# Ranking antibody variants against a cupin domain

The target was a cupin domain-containing protein from Streptomycetaceae, and the sequence used may cover only one domain of it. Its binding site spread across strands and loops, mixing hydrophobic patches with charged side chains and exposed backbone.

Target sequence: MEIKDSGPAAGIDLTSFGSHGVRHVSIHRNAGPGTPSGPASPVVAVALMHLAPGGRLGRHQATIPQALTVVAGDGWVSGAEGRAVPITAGQAACWAAGEDHETWTDTGLTAVVVEAAEPHPTGLLGRAPVTEA

Starting antibody Fv: VH: QVQLQQSGPRLVRPSQTLSLTCAISGDSITSGEYFLSWIRQSPSRGLEWLGRTLAFFSGSNYYAVSVKSRITVNPDTSRNQFTLQLNSVTPEDTALYYCARDFVGIWIDNYKDYWGQGTLVTVSS VL: QSALTQPASVSGSPGQSITISCTGTSSDIGLYNSVSWYQQHPDKAPKVLLYDVSKRASGVSSRFSGSKSGNTASLTISGLQAEDQADYHCSSNALGNQRVFGGGTKLTVL

Here is the predicted structure of the unmutated complex.
Amino acid sequence: MEIKDSGPAAGIDLTSFGSHGVRHVSIHRNAGPGTPSGPASPVVAVALMHLAPGGRLGRHQATIPQALTVVAGDGWVSGAEGRAVPITAGQAACWAAGEDHETWTDTGLTAVVVEAAEPHPTGLLGRAPVTEA
Amino acid sequence: QVQLQQSGPRLVRPSQTLSLTCAISGDSITSGEYFLSWIRQSPSRGLEWLGRTLAFFSGSNYYAVSVKSRITVNPDTSRNQFTLQLNSVTPEDTALYYCARDFVGIWIDNYKDYWGQGTLVTVSS
Amino acid sequence: QSALTQPASVSGSPGQSITISCTGTSSDIGLYNSVSWYQQHPDKAPKVLLYDVSKRASGVSSRFSGSKSGNTASLTISGLQAEDQADYHCSSNALGNQRVFGGGTKLTVL
């Protein structure tokens, strides 16, 4: 058994899209369906996002469907319409492929991000609603 | 070394379908998180983004509002290429057409794009 | 007509600095930090210089820098050289999963 660090210190700063105060810790990432290294997987990536107080993951497109599940703290999310929606621990924001999204916090927030065809399967936390554009 | 090679007709009659192909060598079109895009250039409109696809994930196709009713971009993973179909063309579609691949992810600070050589397509009778 | 507005031409002498503007709206440059700048020499495809407003693409000289304020992005080229003579295009993401370009700017090095 090996213990690995997954706190903010183990991550990298995200500065893309005007992001600040965001540390990204990769948990899992597949090589993708076209690699010679193995069979295709339905999950593309899993990461921890550590947002410091005042942190912001700037507005950008989800390339594939994505779920951001808050495990500590609280903050705000937006989708295609740009409307700010409050989010807290125990809730998940689910975005469709190509949907613009943004996450920010005044007080700090830690989330698990899953990128996959079904990043939040039906019946675990309820259905993933489609945010109207 | 990644290279994009375009092929397709240079003259198309009005009302027909313009079909162009972009073949990629030096890497698989499914090997990473890349947009596979079509862009055209004309003296009157400059560069114009037409649409894109992600070859490794179906359903991630997006098209410019101006052409979305007439355009399809399709990956062909077995031939390591992607295509443009533009239906019902008019002389307004006369342009130099480019295919391109660019990185879409945020994970790493390496950013490089690759463009095809360009195909000048004339739409006239 | 282009979604983003650039000057049609700019000029400068070797060793000088020049700035090319790219003005959009609150639905593109104002909303996104996704501005890219492309250099295009005659009879060649464009090539990216900058992305995410100010980040340099692989192999691009530090003489190229970018910024934005409100709905306007800027490309600055310092220490002009003869090989900088080219067309320069800006682009941005825009609302509705769109990508838009400026009309292009012809840079002449005197």
């Amino acid at each position: 058994m090996e213990i690995k660090d997954s706190g903010p210190a183990a991550g990298i700063d995200l500065t893309s899209f005007g992001s600040h105060g965001v540390r990204h810790v990769s948990i899992h990432r597949n090589a993708g369906p076209g690699t010679p290294s193995g069979p295709a997987s339905p999950v593309v990536a899993v990461a921890l996002m550590h947002l410091a107080p005042g942190g912001r993951l700037g507005r950008h497109q989800a390339t594939i469907p994505q779920a951001l599940t808050v495990v500590a703290g609280d903050g705000w999310v937006s989708g295609a319409e740009g409307r700010a929606v409050p989010i807290t621990a125990g809730q998940a924001a689910c975005w469709a492929a190509g949907e613009d999204h943004e996450t920010w916090t005044d007080t700090g927030l830690t989330a698990v991000v899953v990128e996959a065809a079904e990043p939040h399967p039906t019946g675990l936390l309820g259905r993933a609603p489609v945010t109207e554009a | 070394q990644v290279q994009l090679q375009q092929s397709g007709p240079r003259l198309v009659r009005p009302s027909q379908t313009l079909s162009l192909t972009c073949a990629i060598s030096g890497d698989s079109i499914t090997s990473g998180e890349y947009f596979l895009s079509w862009i055209r250039q004309s003296p009157s409109r400059g560069l114009e983004w037409l649409g894109r696809t992600l070859a490794f994930f179906s359903g991630s196709n997006y098209y410019a509002v101006s052409v979305k009713s007439r355009i399809t971009v399709n990956p062909d993973t077995s031939r390591n290429q992607f295509t443009l179909q533009l239906n019902s063309v008019t002389p307004e579609d006369t342009a130099l057409y480019y295919c391109a691949r660019d990185f879409v992810g945020i994970w790493i600070d390496n950013y490089k794009d690759y463009w095809g050589q360009g195909t000048l397509v004339t739409v006239s009778s | 007509q282009s979604a983003l507005t650039q000057p049609a031409s700019v000029s400068g002498s070797p060793g000088q600095s020049i700035t090319i503007s790219c003005t959009g709206t609150s639905s593109d440059i104002g909303l996104y930090n996704s501005v890219s700048w492309y250099q295009q020499h005659p009879d060649k495809a464009p090539k990216v210089l900058l992305y995410d407003v100010s980040k340099r693409a692989s192999g691009v000289s530090s003489r190229f820098s970018g910024s934005k304020s409100g709905n306007t992005a800027s490309l600055t080229i310092s220490g002009l050289q003869a090989e900088d003579q080219a067309d320069y295009h800006c682009s941005s993401n825009a609302l509705g999963n769109q990508r838009v370009f400026g009309g292009g700017t012809k840079l002449t090095v005197l």

Antibody residues are labelled VH or VL and numbered sequentially along each chain, while unlabelled residues belong to the target. In the starting model, CDR-H3 lay against L14, F17 and H24, CDR-H2 covered the stretch from Q61 to P65, and CDR-L1 met R59 and D100.

Nothing was measured experimentally; all structures and binding effects were computational predictions. Each candidate was built from and compared with the best design so far, called the reference.

## CDR-H3 and the light-chain loops

The first candidate was VH I106T/VL L31Q. VH I106, in CDR-H3, rested against L14 and F17, and VL L31, in CDR-L1, lay along R59. With these mutations, predicted binding weakened sharply. The antibody could not be placed reliably, so its new contacts were unknown. Making two hydrophobic side chains polar plausibly cost packing, though their effects could not be separated.

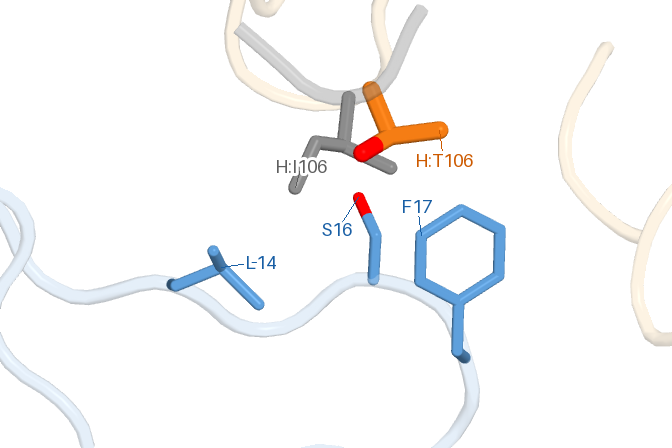
VH I106T near L14, S16 and F17, with the old side chain gray, the new one orange and target residues blue. These views use one predicted model apiece and draw its polar contacts as dashes; the text counts only contacts that most of the models share.

Next came VL Y32T/N97H. VL Y32, in CDR-L1, pressed against R59 and D100 and hydrogen-bonded to the latter, while VL N97, in CDR-L3, grazed Q61, G98 and E99. The substitutions greatly reduced predicted affinity, and no dependable complex emerged. Threonine keeps a hydroxyl group, but probably could not hold it where the long tyrosine had.

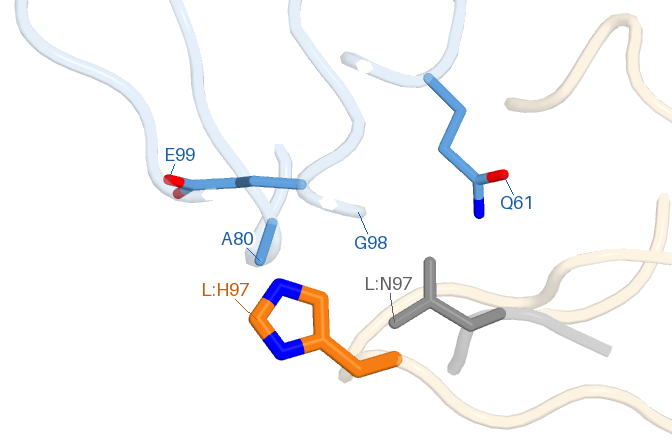
VL N97H beside target Q61, A80, G98 and E99.

VH D102I/VL N97G changed the same lightly engaged asparagine, along with a CDR-H3 aspartate that had no lasting target contact. The pair improved predicted binding and became the reference. VH I102 also stayed off the target, and VL G97 only brushed Q61 and D100. Elsewhere, VH E33 no longer sat near the like-charged E115, and VH W107 lost its packing against R29. Reduced repulsion or more comfortable loop shapes may have helped, but the direct contacts did not explain the gain.

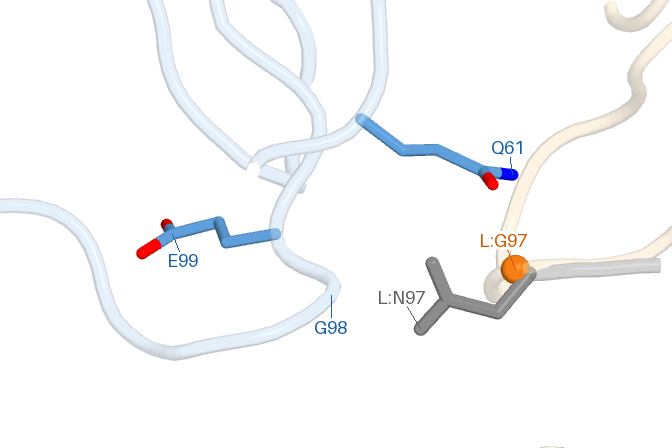
VL N97G beside target Q61, G98 and E99.

VH W107R/D109E lay wholly within CDR-H3, where the tryptophan leaned on H24 and the aspartate made no regular contact. The binder bearing both was predicted to stick better than the reference, and replaced it. VH R107 packed against I12 and H24 and hydrogen-bonded to H24, while VH E109 remained unengaged and VH F56 lost contact with I64. Arginine's long stem and polar tip may suit this mixed surface, although neither mutation was tested alone.

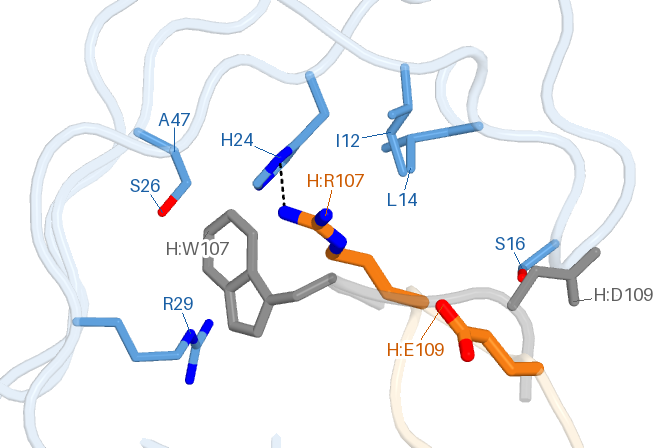
VH W107R/D109E with target residues including I12, L14, H24 and R29.

## CDR-H1 and CDR-H2 around Q61 and A97

VH F35V replaced a CDR-H1 phenylalanine that sat against Q61. With this single mutation, predicted binding improved, and it was carried forward. The valine scarcely reached Q61, but other residues gained packing: VH L54 with A97, VH V104 with Q61 and VH I106 with H60. VH R107 lost its hydrogen bond to H24. Removing the bulky ring probably let the surrounding loops settle, showing how a smaller residue can help through its neighbours.

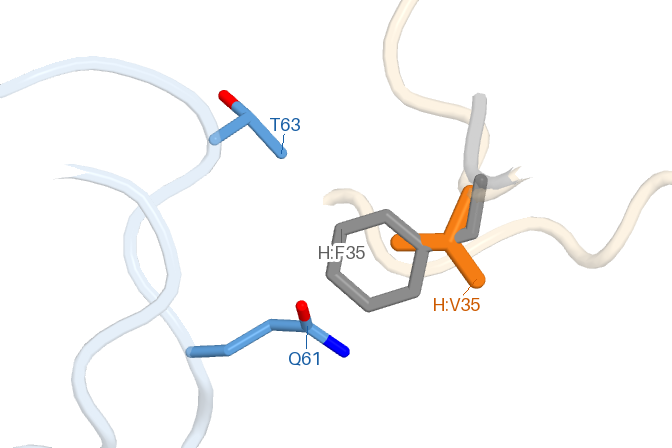
VH F35V beside target Q61 and T63.

In VH F57M/VL L95M, the original CDR-H2 phenylalanine covered P65 and A97, and the CDR-L3 leucine skimmed R59 and A80 to G82. These substitutions cut predicted affinity steeply. VH M57 lay against I64 instead, and VL M95 just reached A80. VH L54 and VH S60 also left A97, and VH R52 lost its bond to the G98 backbone. The rigid ring may have braced CDR-H2 in a way flexible methionine could not.

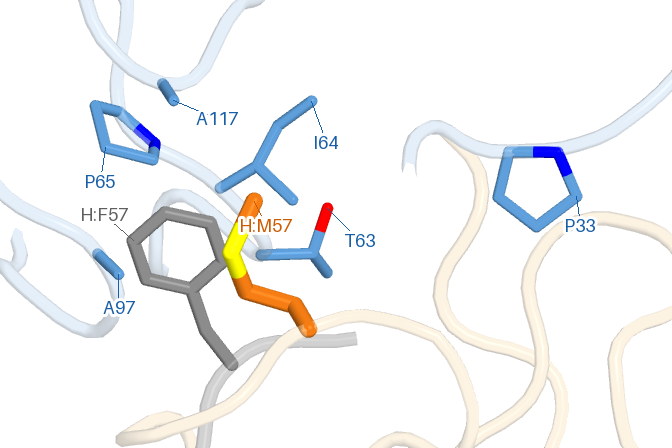
VH F57M among target residues including I64, P65 and A97.

## CDR-L2 and the loop from T15 to F17

VH G105L/VL K55T altered a CDR-H3 glycine that brushed S16 and F17, and a CDR-L2 lysine that packed against T15 and hydrogen-bonded to its side chain and backbone. The pair severely weakened modelled binding. VL T55 had no stable contact, VH L105 only grazed F17, and framework residue VH Y62 lost its bond to the G98 backbone. Threonine was probably too short to reach T15, though replacing glycine may also have strained CDR-H3.

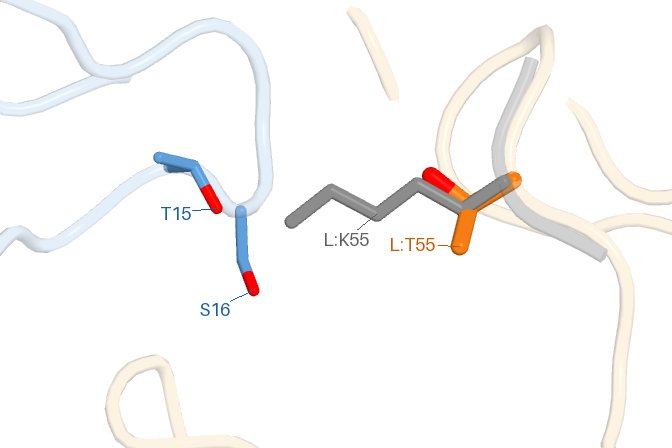
VL K55T beside target T15 and S16.

VH V35I/VL D52P paired the valine at the edge of Q61 with a CDR-L2 aspartate, which nestled against S16 and F17 and hydrogen-bonded to the F17 backbone. This candidate was predicted to stick far worse than the reference, and its placement was uncertain. Proline's side chain cannot make that bond and restricts the loop, a likely cost, though the larger isoleucine may have contributed.

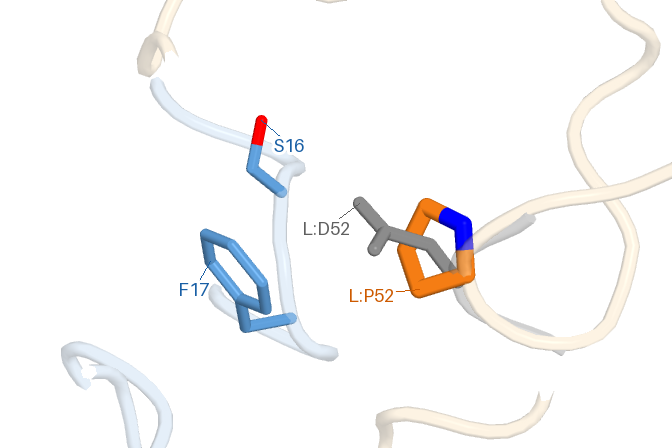
VL D52P near target S16 and F17, with the variant laid onto the earlier design's pose.

VH I108V/VL D52R changed that aspartate again, together with a CDR-H3 isoleucine resting on S16. With these mutations, predicted binding fell heavily, and the antibody shifted. VL R52 hydrogen-bonded to S16 and packed against F17, but lacked the bond to its backbone. VH V108 disengaged, and the bonds from VL K55 to T15 and VH Y62 to G98 disappeared. A short hydrogen-bond acceptor seemed to fit this loop better than a long, positive donor.

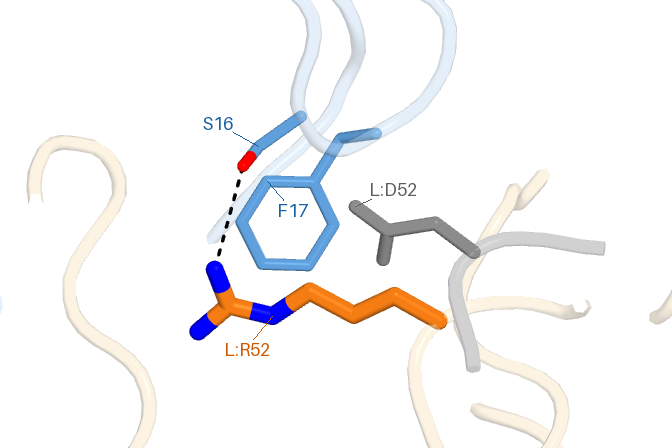
VL D52R beside target S16 and F17.

## Aromatic and aliphatic contacts across the site

VL Y32T was then tried alone. In the current reference, the tyrosine both packed against and hydrogen-bonded to R59 and D100. The substitution greatly reduced computed affinity. Threonine held neither partner, and the antibody moved, gaining contacts with R29, V44 and T63 while VH R52 lost its bonds to Q61 and G98. Because this mutation stood alone, the loss could be assigned to it, suggesting that the tyrosine helped orient the whole Fv.

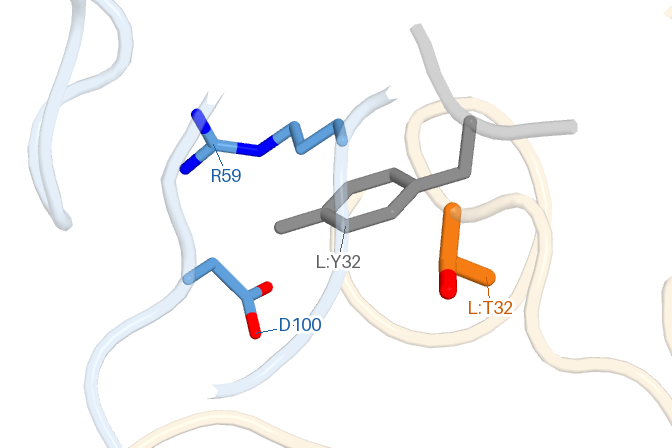
VL Y32T beside target R59 and D100.

VH F57W/VL D52Y enlarged both the phenylalanine over P65 and A97 and the aspartate bonded to the F17 backbone. The combination weakened predicted binding by a wide margin and gave no trustworthy arrangement. Either new ring could have crowded its site, but there were no reliable contacts to show which.

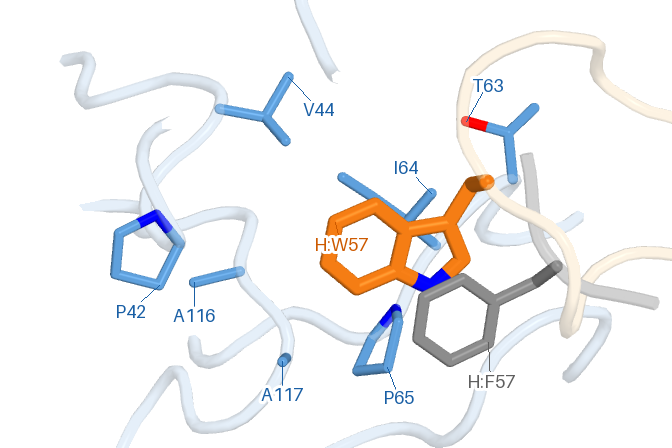
VH F57W among target residues including V44, I64, P65 and A117.

VH I106P/VL Y32T again removed the tyrosine at R59 and D100. It also replaced an isoleucine that by now touched F17, L57 and H60 and bonded through its backbone to S16. The resulting binder was expected to stick far worse than the reference, and could not be positioned with confidence. Proline lacks a backbone NH and might have disrupted the S16 bond, but losing the tyrosine was already enough for a large predicted drop.

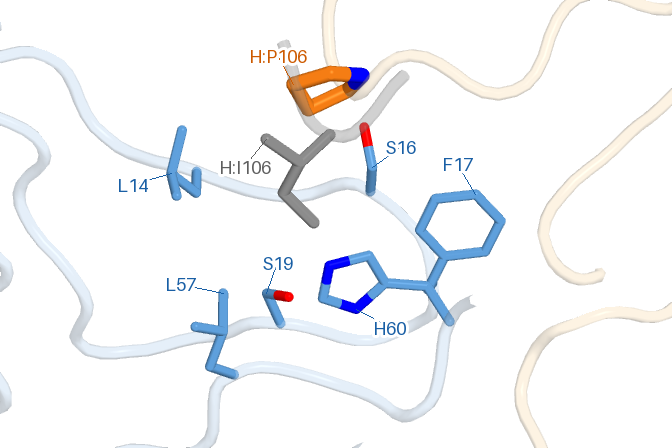
VH I106P near target S16, F17, L57 and H60, with the variant laid onto the earlier design's pose.

VH V35A/VL L31F shrank the valine bordering Q61 and enlarged the leucine lying on R59. With this pair, modelled binding weakened greatly, and the pose changed. VH A35 made no persistent contact, VL F31 merely skimmed R59, and CDR-H2 lost contacts with A97 and G98. A salt bridge gained between VH E33 and R29 did not compensate. Alanine may have left too little support, or the ring may have fitted R59 poorly.

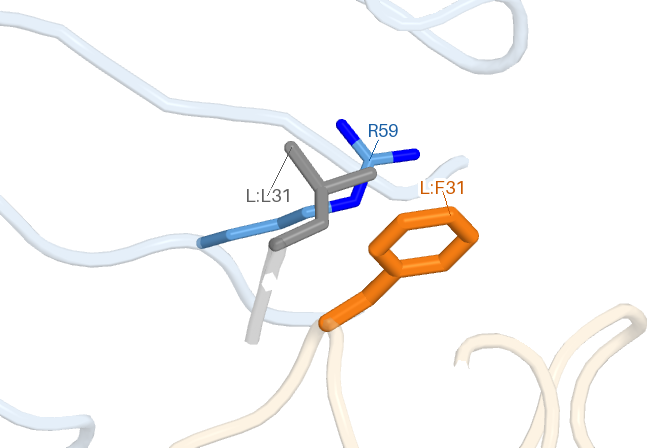
VL L31F beside target R59.

## CDR-H2 and the edges of the interface

VH R52H/S58D changed two CDR-H2 residues: an arginine hydrogen-bonded to Q61 and the G98 backbone, and a serine with no settled partner. The substitutions sharply reduced predicted affinity. In a shifted complex, VH H52 was out of contact, VH D58 grazed A40, and VH F57 moved from A97 to V44 and A116. Histidine probably lacked the reach to tie Q61 and G98 together, although the added negative charge was not tested separately.

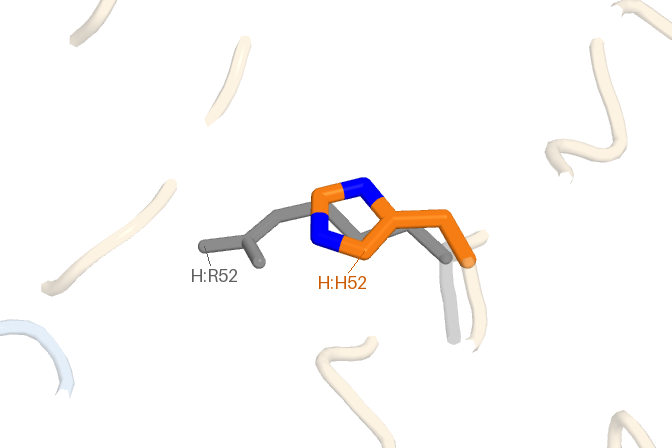
VH R52H with the old binder laid onto the new pose and no target residue close enough to be drawn.

In the same loop, VH F56R/S60N replaced a phenylalanine touching P33 and a serine touching A97. The pair had essentially no effect on predicted binding and was not carried forward. VH R56 lightly met P33 and V44, while VH N60 kept the A97 contact. Close aromatic packing against P33 therefore appeared dispensable, unless the two mutations offset each other.

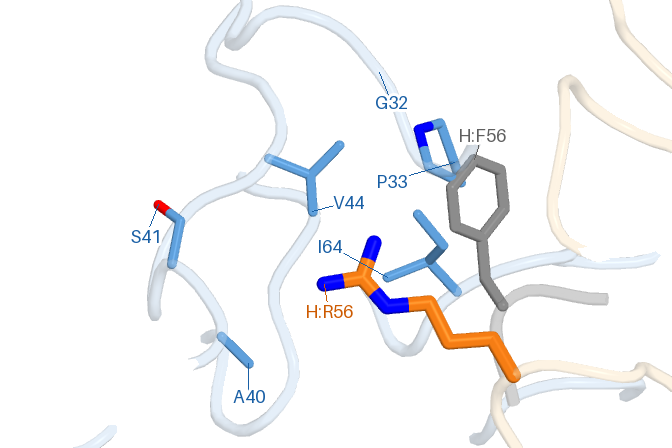
VH F56R among target residues including P33, V44 and I64.

VH S58E/VL L31V altered the unengaged CDR-H2 serine and the leucine against R59. The binder bearing them was predicted to stick much worse than the reference. VH E58 found no steady partner, VL V31 hardly reached R59, and VL D52 lost its packing against F17. Valine was plausibly too short. However, both candidates with an acid at VH position 58 fared badly, so a charge penalty remained possible.

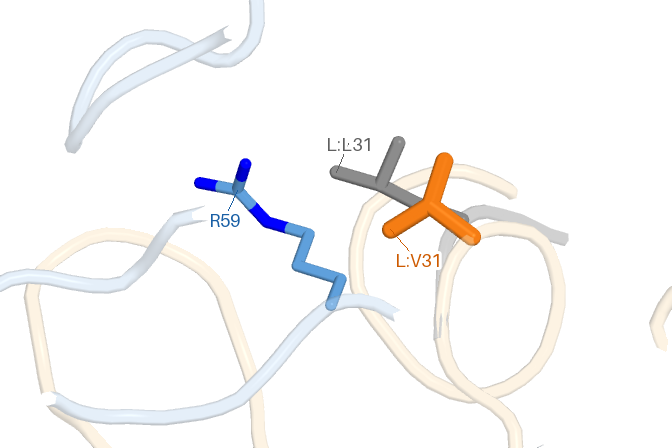
VL L31V beside target R59.

VL S34E/G97H replaced a CDR-L1 serine that brushed F17 and the CDR-L3 glycine that brushed D100. With these mutations, predicted binding weakened, and the reference was kept. Yet VL E34 packed against F17, and VL H97 met A80, E99 and D100 and hydrogen-bonded to the G98 and D100 backbones. VH E33 gained a bond to T63, while VH Y62 lost its bond to G98. The added contacts did not explain the decline; stripping water from polar groups may have cost more than they returned.

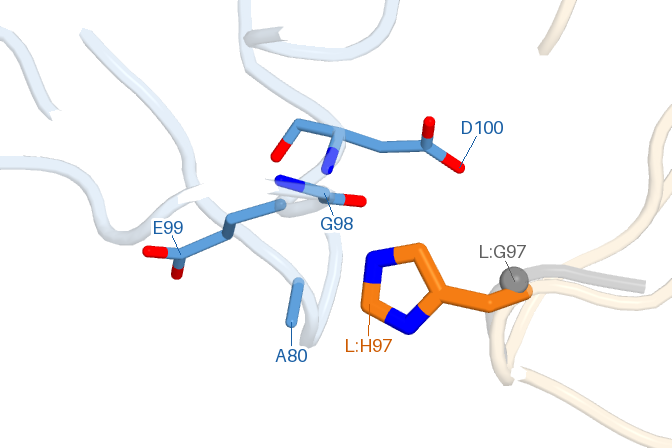
VL G97H beside target A80, G98, E99 and D100.

## The whole interface

The best design carried VH F35V/D102I/W107R/D109E and VL N97G. Its predicted binding was far better than that of the start, and its interface was modelled with confidence.

Final sequence: VH: QVQLQQSGPRLVRPSQTLSLTCAISGDSITSGEYVLSWIRQSPSRGLEWLGRTLAFFSGSNYYAVSVKSRITVNPDTSRNQFTLQLNSVTPEDTALYYCARIFVGIRIENYKDYWGQGTLVTVSS VL: QSALTQPASVSGSPGQSITISCTGTSSDIGLYNSVSWYQQHPDKAPKVLLYDVSKRASGVSSRFSGSKSGNTASLTISGLQAEDQADYHCSSNALGGQRVFGGGTKLTVL

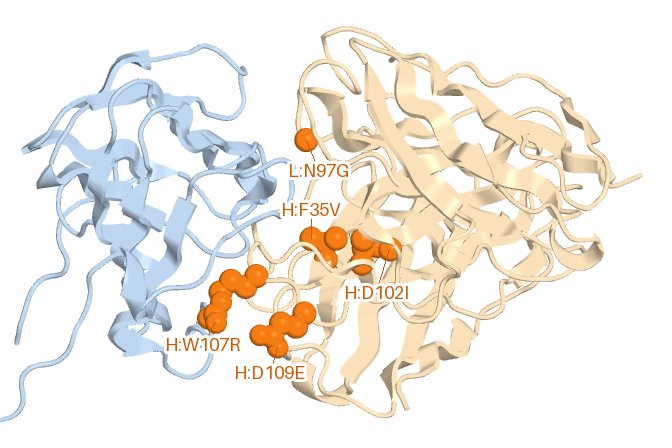
The whole final complex, with the target pale blue, the binder pale orange and side chains that differ from the start as orange spheres.

The predictions favored a binder that held three parts of this target. At the loop from T15 to F17, they favored a long donor at VL K55, a short acceptor at VL D52 and a hydrophobic VH I106 that also reached L57 and H60. At R59 and D100, they favored the ring and hydroxyl of VL Y32 beside a medium-sized aliphatic VL L31. Around Q61, P65, A97 and G98, they favored the far-reaching hydrogen bonds of VH R52 and the phenyl ring of VH F57, with VH Y62 bonded to the target backbone.

Behind these contacts, the models preferred valine to phenylalanine at VH position 35. The best design also had arginine at VH position 107 and glycine at VL position 97, while VH positions 56 and 60 appeared tolerant. Only VH F35V and VL Y32T were tested alone, so the other preferences were inferred from pairs. The predictions argued against shortening the anchoring side chains, putting proline in contact loops, and adding bulk or charge simply to touch more of the target.